# Designing a nanobody against a bacterial PIN domain-containing protein

Target sequence: MSRHALVLDANILVRAVLGQRVFKLLDAHYRTTAFFAPDDAFADAAKYLPALFARRGLDWAAGANVLARLPALIQCVEESVYGEFEIQARQRIRDVRDWPVLASALALDCPVWTEDQDFFGSGVATWTTSTVTMYLTDTAK

Starting nanobody, numbered sequentially along the chain: DVQLQESGGGLVQAGGSLRLSCAASGSILDFFLVGWWRQAPGKEREFVARISRGGNISLADSVKGRFTISIDSAENTLALQMNRLKPEDTAVYYCFALGGGKYWGQGTQVTVSS

Structure prediction before any mutation:
């Protein structure tokens, strides 16, 4: 049975570190769904998380350890994989900073897991955390 | 644990053709993406061609119209047909697959003489 593929944006990576719901979904499904994120999304998550932890009075050393474990659940893809889709992705998405996520989904021919409505109308299917279980448990494809 | 093995490289005169093949230890149709990258001496590895599991094909601009990528499901191989070869195509060609991880072959040398 073929595994589904799903590309995550940086906000989903951040949620995986800050809370439990996203992390539990990743941990429960990584054997049956291949999770991907572009190197740019990992870099963005690493850039923004320390300030978020500081604002909430949380121990960043603990958060950094969780972030370091995500690559065991989520494959990082480099620009060599998605970069040829840059022009197409930039034309389809309003927030041009998200182009690597869209380009990754185009390169892998798969949906995006995101909370961001900027992916609406981009030509790839999107799943939010509240809906993604339908995709993760769908064995039809 | 996936193993990829390229074959079909060699020395060819400019204008000639070669066909590269990549054998995979698992089913090649189960990868999310398979393709060919190349590395010339003193240069970084660069994209040549790929095919997604959905059948979408992409080629680098420098090889469009000359190279064709395909999967032979009966032989479980990825192929690269290279026509009208130029000295600039001289490189080590690597088979790549993206699945449970990223997998590279050992490479096969293609040398195009003028």
């Amino acid at each position: 049975m073929s595994r589904h593929a799903l590309v995550l944006d940086a906000n989903i990576l951040v949620r995986a570190v800050l809370g439990q719901r996203v992390f539990k979904l990743l941990d429960a499904h990584y054997r049956t769904t291949a999770f991907f994120a572009p190197d740019d999304a990992f870099a963005d998550a690493a850039k923004y998380l320390p300030a978020l932890f500081a604002r909430r009075g949380l121990d960043w050393a603990a958060g950094a350890n969780v972030l370091a474990r995500l690559p065991a659940l989520i494959q990082c893809v480099e620009e060599s994989v998605y970069g040829e889709f840059e022009i197409q992705a930039r034309q389809r998405i309003r927030d041009v900073r998200d182009w690597p996520v869209l380009a990754s989904a185009l390169a892998l021919d798969c949906p995006v897991w995101t909370e961001d409505q900027d992916f609406f109308g981009s030509g790839v299917a999107t799943w939010t955390t509240s809906t993604v279980t339908m995709y993760l448990t769908d064995t039809a494809k | 644990d996936v193993q990829l093995q390229e074959s079909g490289g060699g020395l060819v005169q400019a204008g000639g053709s070669l066909r590269l093949s990549c054998a995979a230890s698992g089913s090649i149709l189960d990868f999310f993406l398979v393709g060919w990258w190349r590395q010339a001496p003193g240069k970084e590895r660069e994209f040549v061609a790929r095919i997604s599991r959905g059948g979408n094909i992409s080629l680098a601009d420098s090889v469009k119209g000359r190279f064709t990528i395909s999967i032979d499901s009966a032989e479980n191989t990825l192929a690269l047909q290279m026509n009208r070869l130029k000295p600039e195509d001289t490189a080590v060609y690597y088979c790549f697959a993206l699945g449970g991880g990223k997998y590279w072959g050992q490479g096969t040398q293609v040398t195009v003489s003028s």

All structures and binding effects here are computed predictions that experiments would have to confirm.

## 1. G101A

What happens when the binder's Gly101, in CDR3, gains a methyl group?

Result: G101A is computed to be neutral, so the starting design stays. Glycine and alanine both only graze the target's Gln75. This position at the edge of the interface seems to have room for a methyl group but little use for it.

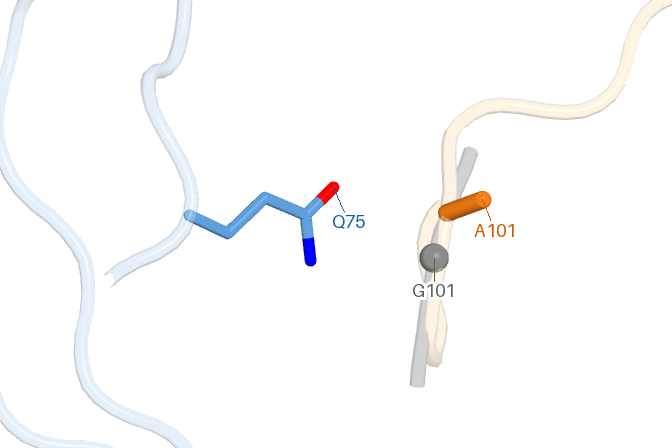
G101A beside the target's Gln75, with the old side chain in gray, the new one in orange and target residues in blue. Each close-up shows one of several predicted models, with close polar atoms joined by dashes; a bond that most other predictions lack is treated as absent in the text.

## 2. S58A

How does the design respond when Ser58, in CDR2, loses its hydroxyl?

Result: The calculation shows no preference, and S58A is set aside. Ser58 hydrogen-bonds to the target's Glu84, whereas alanine just brushes Phe85. The salt bridge from the binder's Arg50 to Glu84 also disappears. New contacts may compensate: the binder's Trp37 bonds to the target's Ser80 backbone, Ser52 bonds to Asp109, and Phe96 rests against Val81.

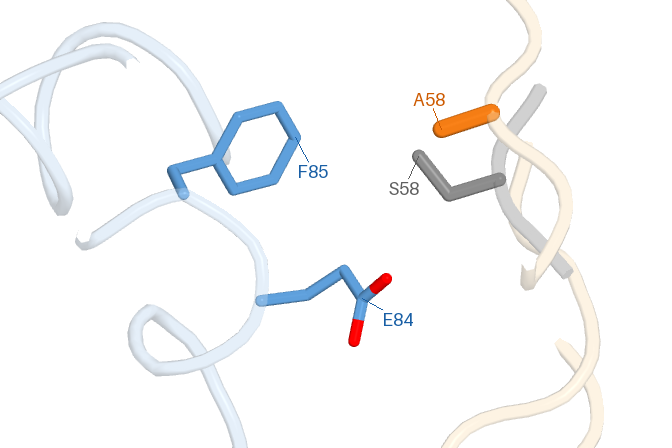
S58A with the target's Glu84 and Phe85.

## 3. G54N

What does an amide side chain do in place of Gly54 in CDR2?

Result: G54N is expected to help, and this mutant becomes the best design so far. Glycine hardly reaches the target's Asp109. Asparagine lies against that residue and hydrogen-bonds to both its side chain and its backbone, plausibly because a short amide offers donors at a suitable distance. The binder's Ser52 also gains a bond to Asp109, and its Phe96 meets the target's Val81. Both contacts appeared with S58A without a net benefit, which points to the asparagine's own bonds as the likelier cause.

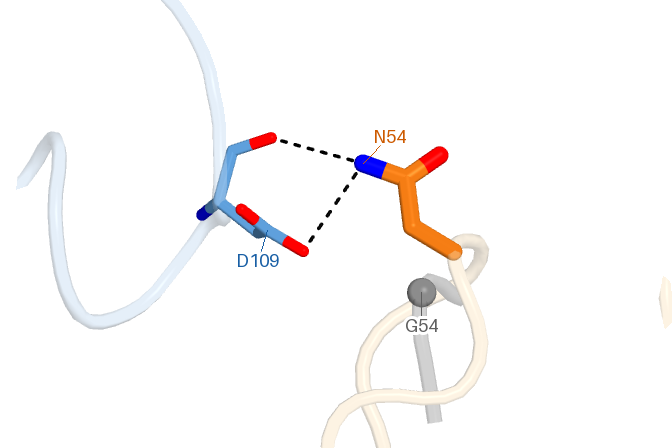
G54N with the target's Asp109.

## 4. N56R

How does a long, positive arginine compare with Asn56 in CDR2?

Result: N56R is disfavored by the calculation, so Asn56 stays. The asparagine hydrogen-bonds to the target's Asp109. Arginine could in principle form a salt bridge there, but it only skims the target's Phe85 and Leu106, and the binder's Ser52 loses its bond to Asp109 too. The side chain may be too long for this tight polar cluster: opposite charges need suitable geometry to pair.

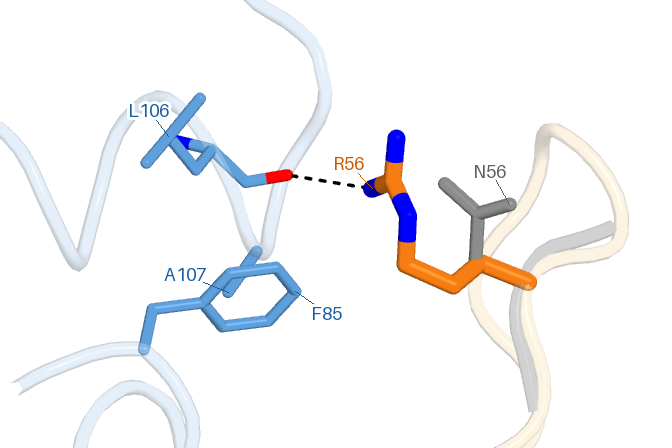
N56R with the target's Phe85, Leu106 and Ala107, the old binder laid onto the new pose.

## 5. G100Q

What follows from putting glutamine at Gly100 in CDR3?

Result: G100Q is expected neither to help nor to hurt, and it is not kept. In the best design so far, Gly100 has only a faint contact with the target's Gln75. Gln100 hydrogen-bonds to that residue, but through its own backbone, as glycine does in the starting design. The added side chain appears to contribute little.

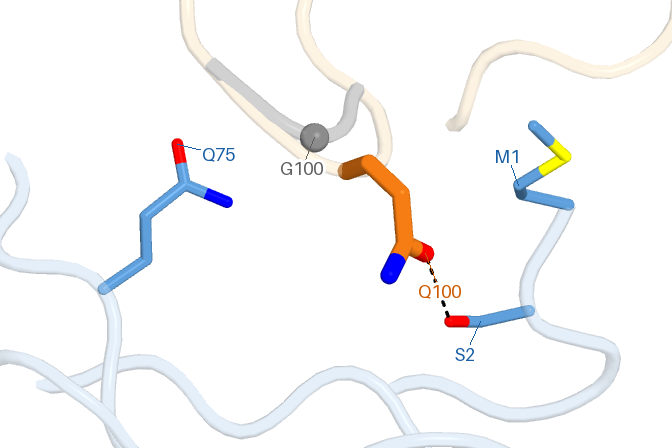
G100Q with the target's Met1, Ser2 and Gln75.

## 6. F32L

What happens when leucine replaces the aromatic Phe32 in CDR1?

Result: The replacement is computed to be unfavorable, and Phe32 remains. Its ring lies across Ala5, Ala34 and Phe36 on the target's strands. Leucine keeps Ala5 and Phe36 but misses Ala34, so the smaller, branched side chain may cover this nonpolar patch less well. Elsewhere, the binder's Arg50 leaves the target's Phe85 and gains a hydrogen bond to the Leu106 backbone.

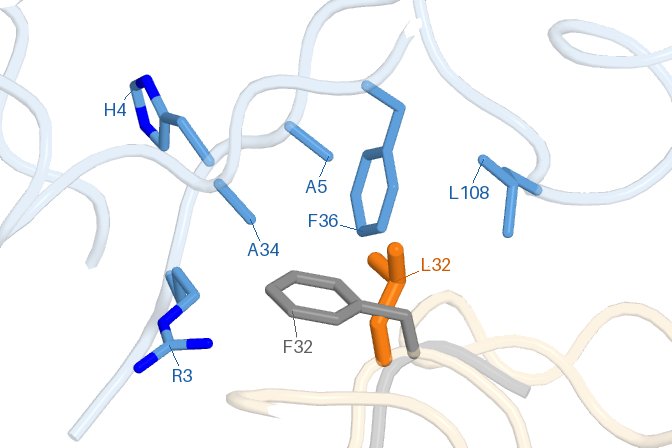
F32L with the target's Arg3, His4, Ala5, Ala34, Phe36 and Leu108.

## 7. R50Q

How does the shorter, uncharged glutamine fare in place of Arg50 in CDR2?

Result: R50Q is expected to hurt and is dropped. Both residues hydrogen-bond to the backbone of the target's Val81, but only arginine also lies against Phe85 and Ala107. The binder's Trp37 gains contact with the target's Ser80, apparently too little to compensate. Arginine's value here probably includes its reach and its flat guanidinium group, which can pack as well as bond.

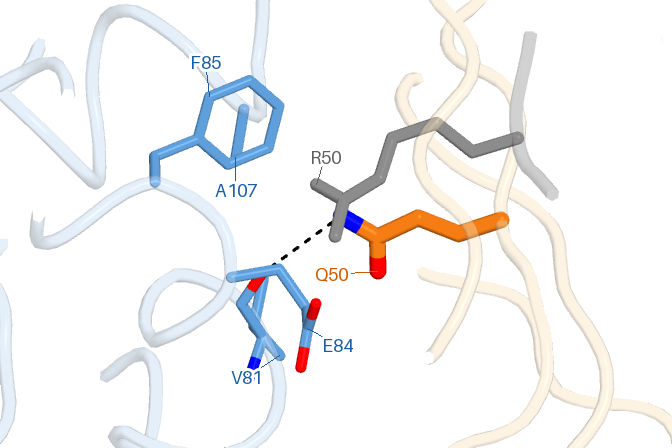
R50Q with the target's Val81, Glu84, Phe85 and Ala107.

## 8. K102Q

What is the effect of exchanging Lys102, in CDR3, for a neutral amide?

Result: The calculation favors K102Q, which joins G54N in the best design so far. Lysine hydrogen-bonds to the backbone of the target's Cys76 and forms a salt bridge with Glu78. Glutamine keeps the backbone bond and gives up the bridge. Meanwhile, the binder's Gly100 regains its backbone bond to the target's Gln75, Arg50 bonds to the Leu106 backbone, and Ser58 settles against Phe85.

Exposed salt bridges often contribute little, because charged groups must shed water to pair. The gain may come from a better overall seating of the binder.

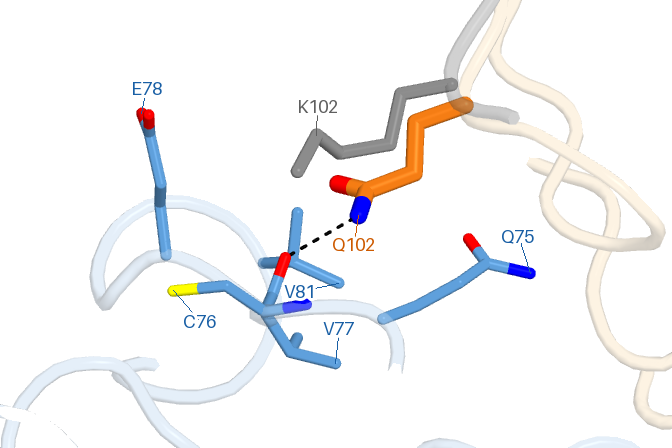
K102Q with the target's Gln75, Cys76, Val77, Glu78 and Val81.

## 9. F32L

How does leucine at CDR1 position 32 behave now that the binder carries Gln102?

Result: This time F32L is computed to be roughly neutral, and Phe32 is retained. The ring spans the target's Ser2, His4, Ala5, Ala34 and Phe36, while leucine reaches only His4 and Ala5. The binder's Leu33 loses the target's Ala107, and Asn54 loses its packing and side-chain bond with Asp109. The binder's Glu46 also nears the like-charged Glu84 of the target.

In exchange, the binder's Trp37 bonds to the target's Val81 backbone and Phe47 meets Phe85. These contacts do not clearly explain the tie, but the cost of a replacement can evidently vary with the surrounding design.

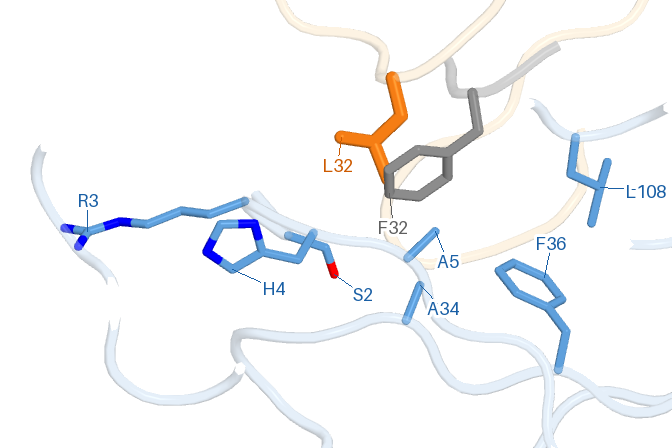
F32L with the target's Ser2, Arg3, His4, Ala5, Ala34, Phe36 and Leu108.

## 10. F96V

What happens when Phe96, in CDR3, shrinks to valine?

Result: F96V is neither favored nor disfavored, leaving the best design so far unchanged. Phenylalanine rests on the target's Val81, whereas valine makes no lasting contact. The binder's Trp37 gains contact with the target's Ser80, and Phe32 loses contact with Phe36. The ring at position 96 seems to be a minor contributor.

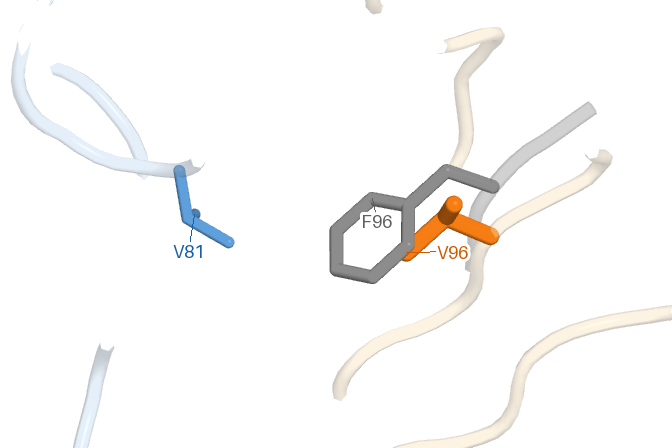
F96V with the target's Val81.

## 11. G101D

What does a negative charge do at Gly101 in CDR3?

Result: G101D is computed to be unfavorable, so glycine stays. Aspartate, like glycine, only brushes the target's Gln75. However, the neighboring Gly100 loses its backbone bond to Gln75, and the binder's Phe32 loses contact with the target's His4. Alanine was tolerated here in an earlier design, so aspartate's charge or extra bulk is a likelier problem than the loss of glycine's flexibility.

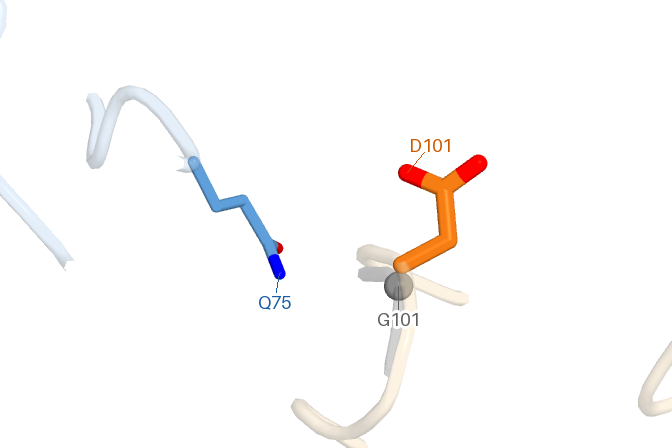
G101D with the target's Gln75.

## 12. L98I

Does it matter whether CDR3 position 98 holds leucine or its isomer, isoleucine?

Result: L98I is favored by the calculation and is carried forward with G54N and K102Q. Both side chains sit against the target's Phe36 and Leu108, so the contacts alone do not explain the gain. Isoleucine branches closer to the backbone, which might fit this hydrophobic surface more snugly or steady the loop.

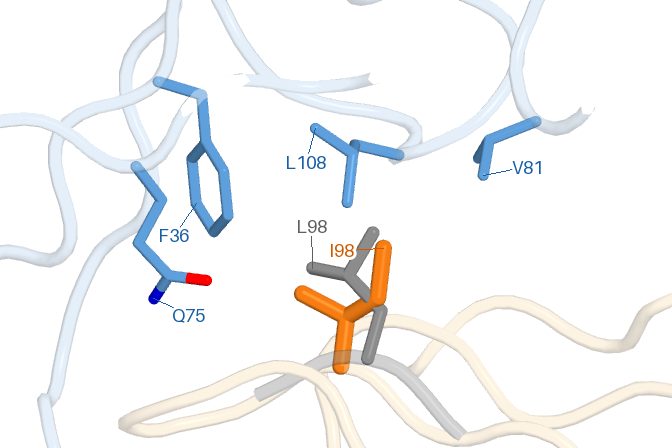
L98I with the target's Phe36, Gln75, Val81 and Leu108.

## 13. N54H

How does histidine compare with Asn54 in CDR2?

Result: No clear change is expected from N54H, and Asn54 is kept. Histidine reproduces the packing against the target's Asp109 and the hydrogen bonds to its side chain and backbone. It adds a bond to the target's Lys141, at the presumably mobile chain end, without a net benefit. Engaging Asp109 seems to be what counts, and either polar side chain can do it.

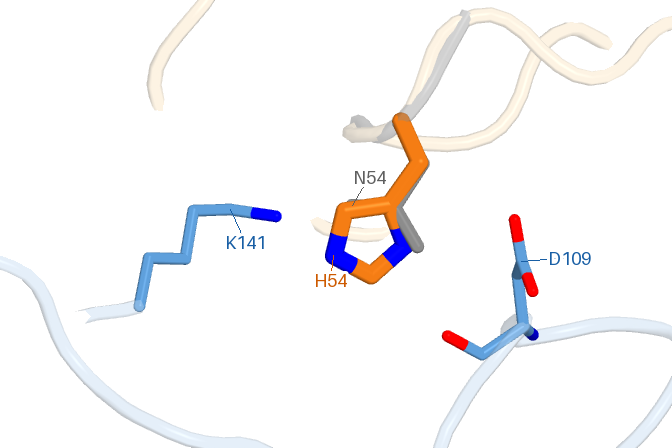
N54H with the target's Asp109 and Lys141.

## 14. F32M

What happens when a flexible methionine takes the place of Phe32 in CDR1?

Result: F32M is expected to hurt substantially and is discarded. Phenylalanine covers the target's Ser2 through Ala5, plus Ala34 and Phe36. Methionine keeps Ala5 and Phe36 and reaches Leu108, but gives up the rest. The binder's Leu33 also loses the target's Ala107, and Asn54 loses its packing on Asp109 and its bond to that residue's backbone.

A broad, rigid ring probably suits this surface best. Leucine shed similar contacts in trial 9 at no clear cost, though, so coverage alone does not explain the size of the penalty.

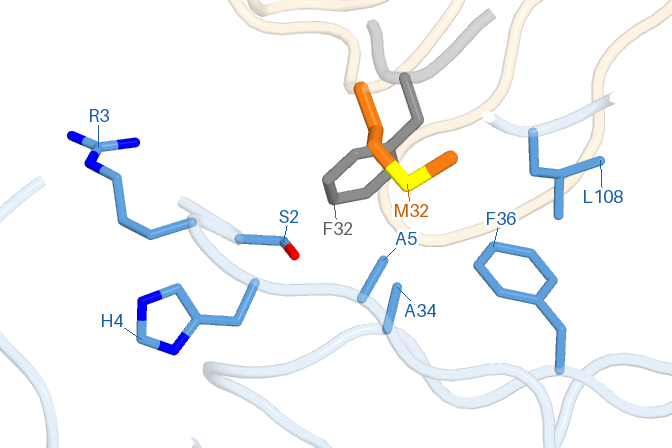
F32M with the target's Ser2, Arg3, His4, Ala5, Ala34, Phe36 and Leu108.

## 15. R53L

How does nonpolar leucine fare in place of Arg53 in CDR2?

Result: The calculation strongly disfavors R53L, so Arg53 stays. Arginine hydrogen-bonds to the backbone of the target's Ser2 and Arg3. Leucine touches the same residues, but its side chain cannot bond to them. The binder's Asp30 loses the target's Met1, and Phe32 trades Ser2 and His4 for Leu108. The binder's Ala60 meets the target's Glu84, while Glu46 comes close to that same negative charge. Arg53 probably holds the target's N-terminal segment where CDR1 can pack against it.

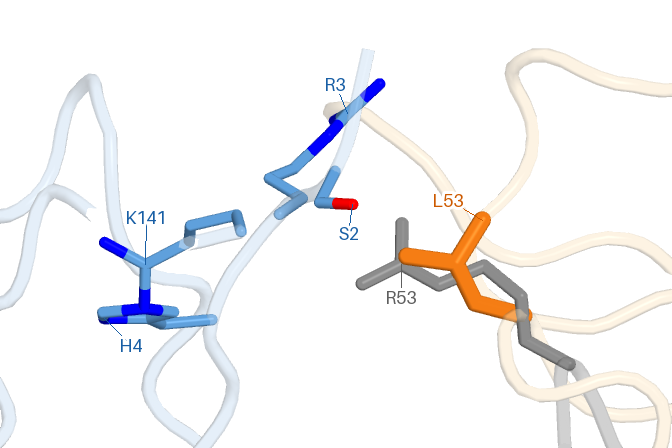
R53L with the target's Ser2, Arg3, His4 and Lys141.

## The final design

The best design overall combines G54N, K102Q and L98I. It is computed to be far more favorable than the starting nanobody, and its interface is predicted with confidence.

Final sequence: DVQLQESGGGLVQAGGSLRLSCAASGSILDFFLVGWWRQAPGKEREFVARISRNGNISLADSVKGRFTISIDSAENTLALQMNRLKPEDTAVYYCFAIGGGQYWGQGTQVTVSS

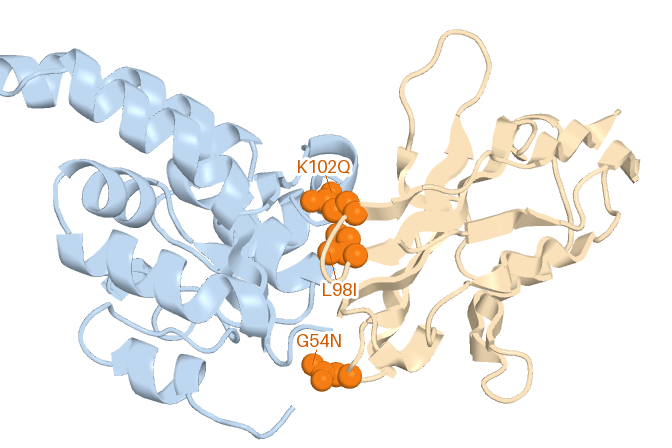
The final complex, with the target in pale blue, the binder in pale orange and the side chains that differ from the start as orange spheres.

## What this target wants from a binder

The predictions favor an aromatic ring at binder position 32, spread over the target's N-terminal residues, Ala34 and Phe36. They prefer isoleucine to leucine at position 98, against the target's Phe36 and Leu108.

Around this hydrophobic patch, they favor well-placed hydrogen bonds. The binder's Arg53 holds the target's Ser2 and Arg3 backbone, while Arg50 packs against Phe85 and bonds to the Leu106 and Ala107 backbone. The target's Asp109 suits compact polar partners: Ser52, Asn56, and asparagine or histidine at position 54. The target's Gln75 and Cys76 are met by the CDR3 backbone and a neutral Gln102, with no apparent need for a salt bridge to Glu78.

Binder positions 58, 96 and 100 tolerate the replacements tried, as does position 101 with alanine. The predictions argue most strongly against methionine at 32 and leucine at 53. They also disfavor glutamine at 50, arginine at 56 and aspartate at 101, while leucine at 32 at best breaks even.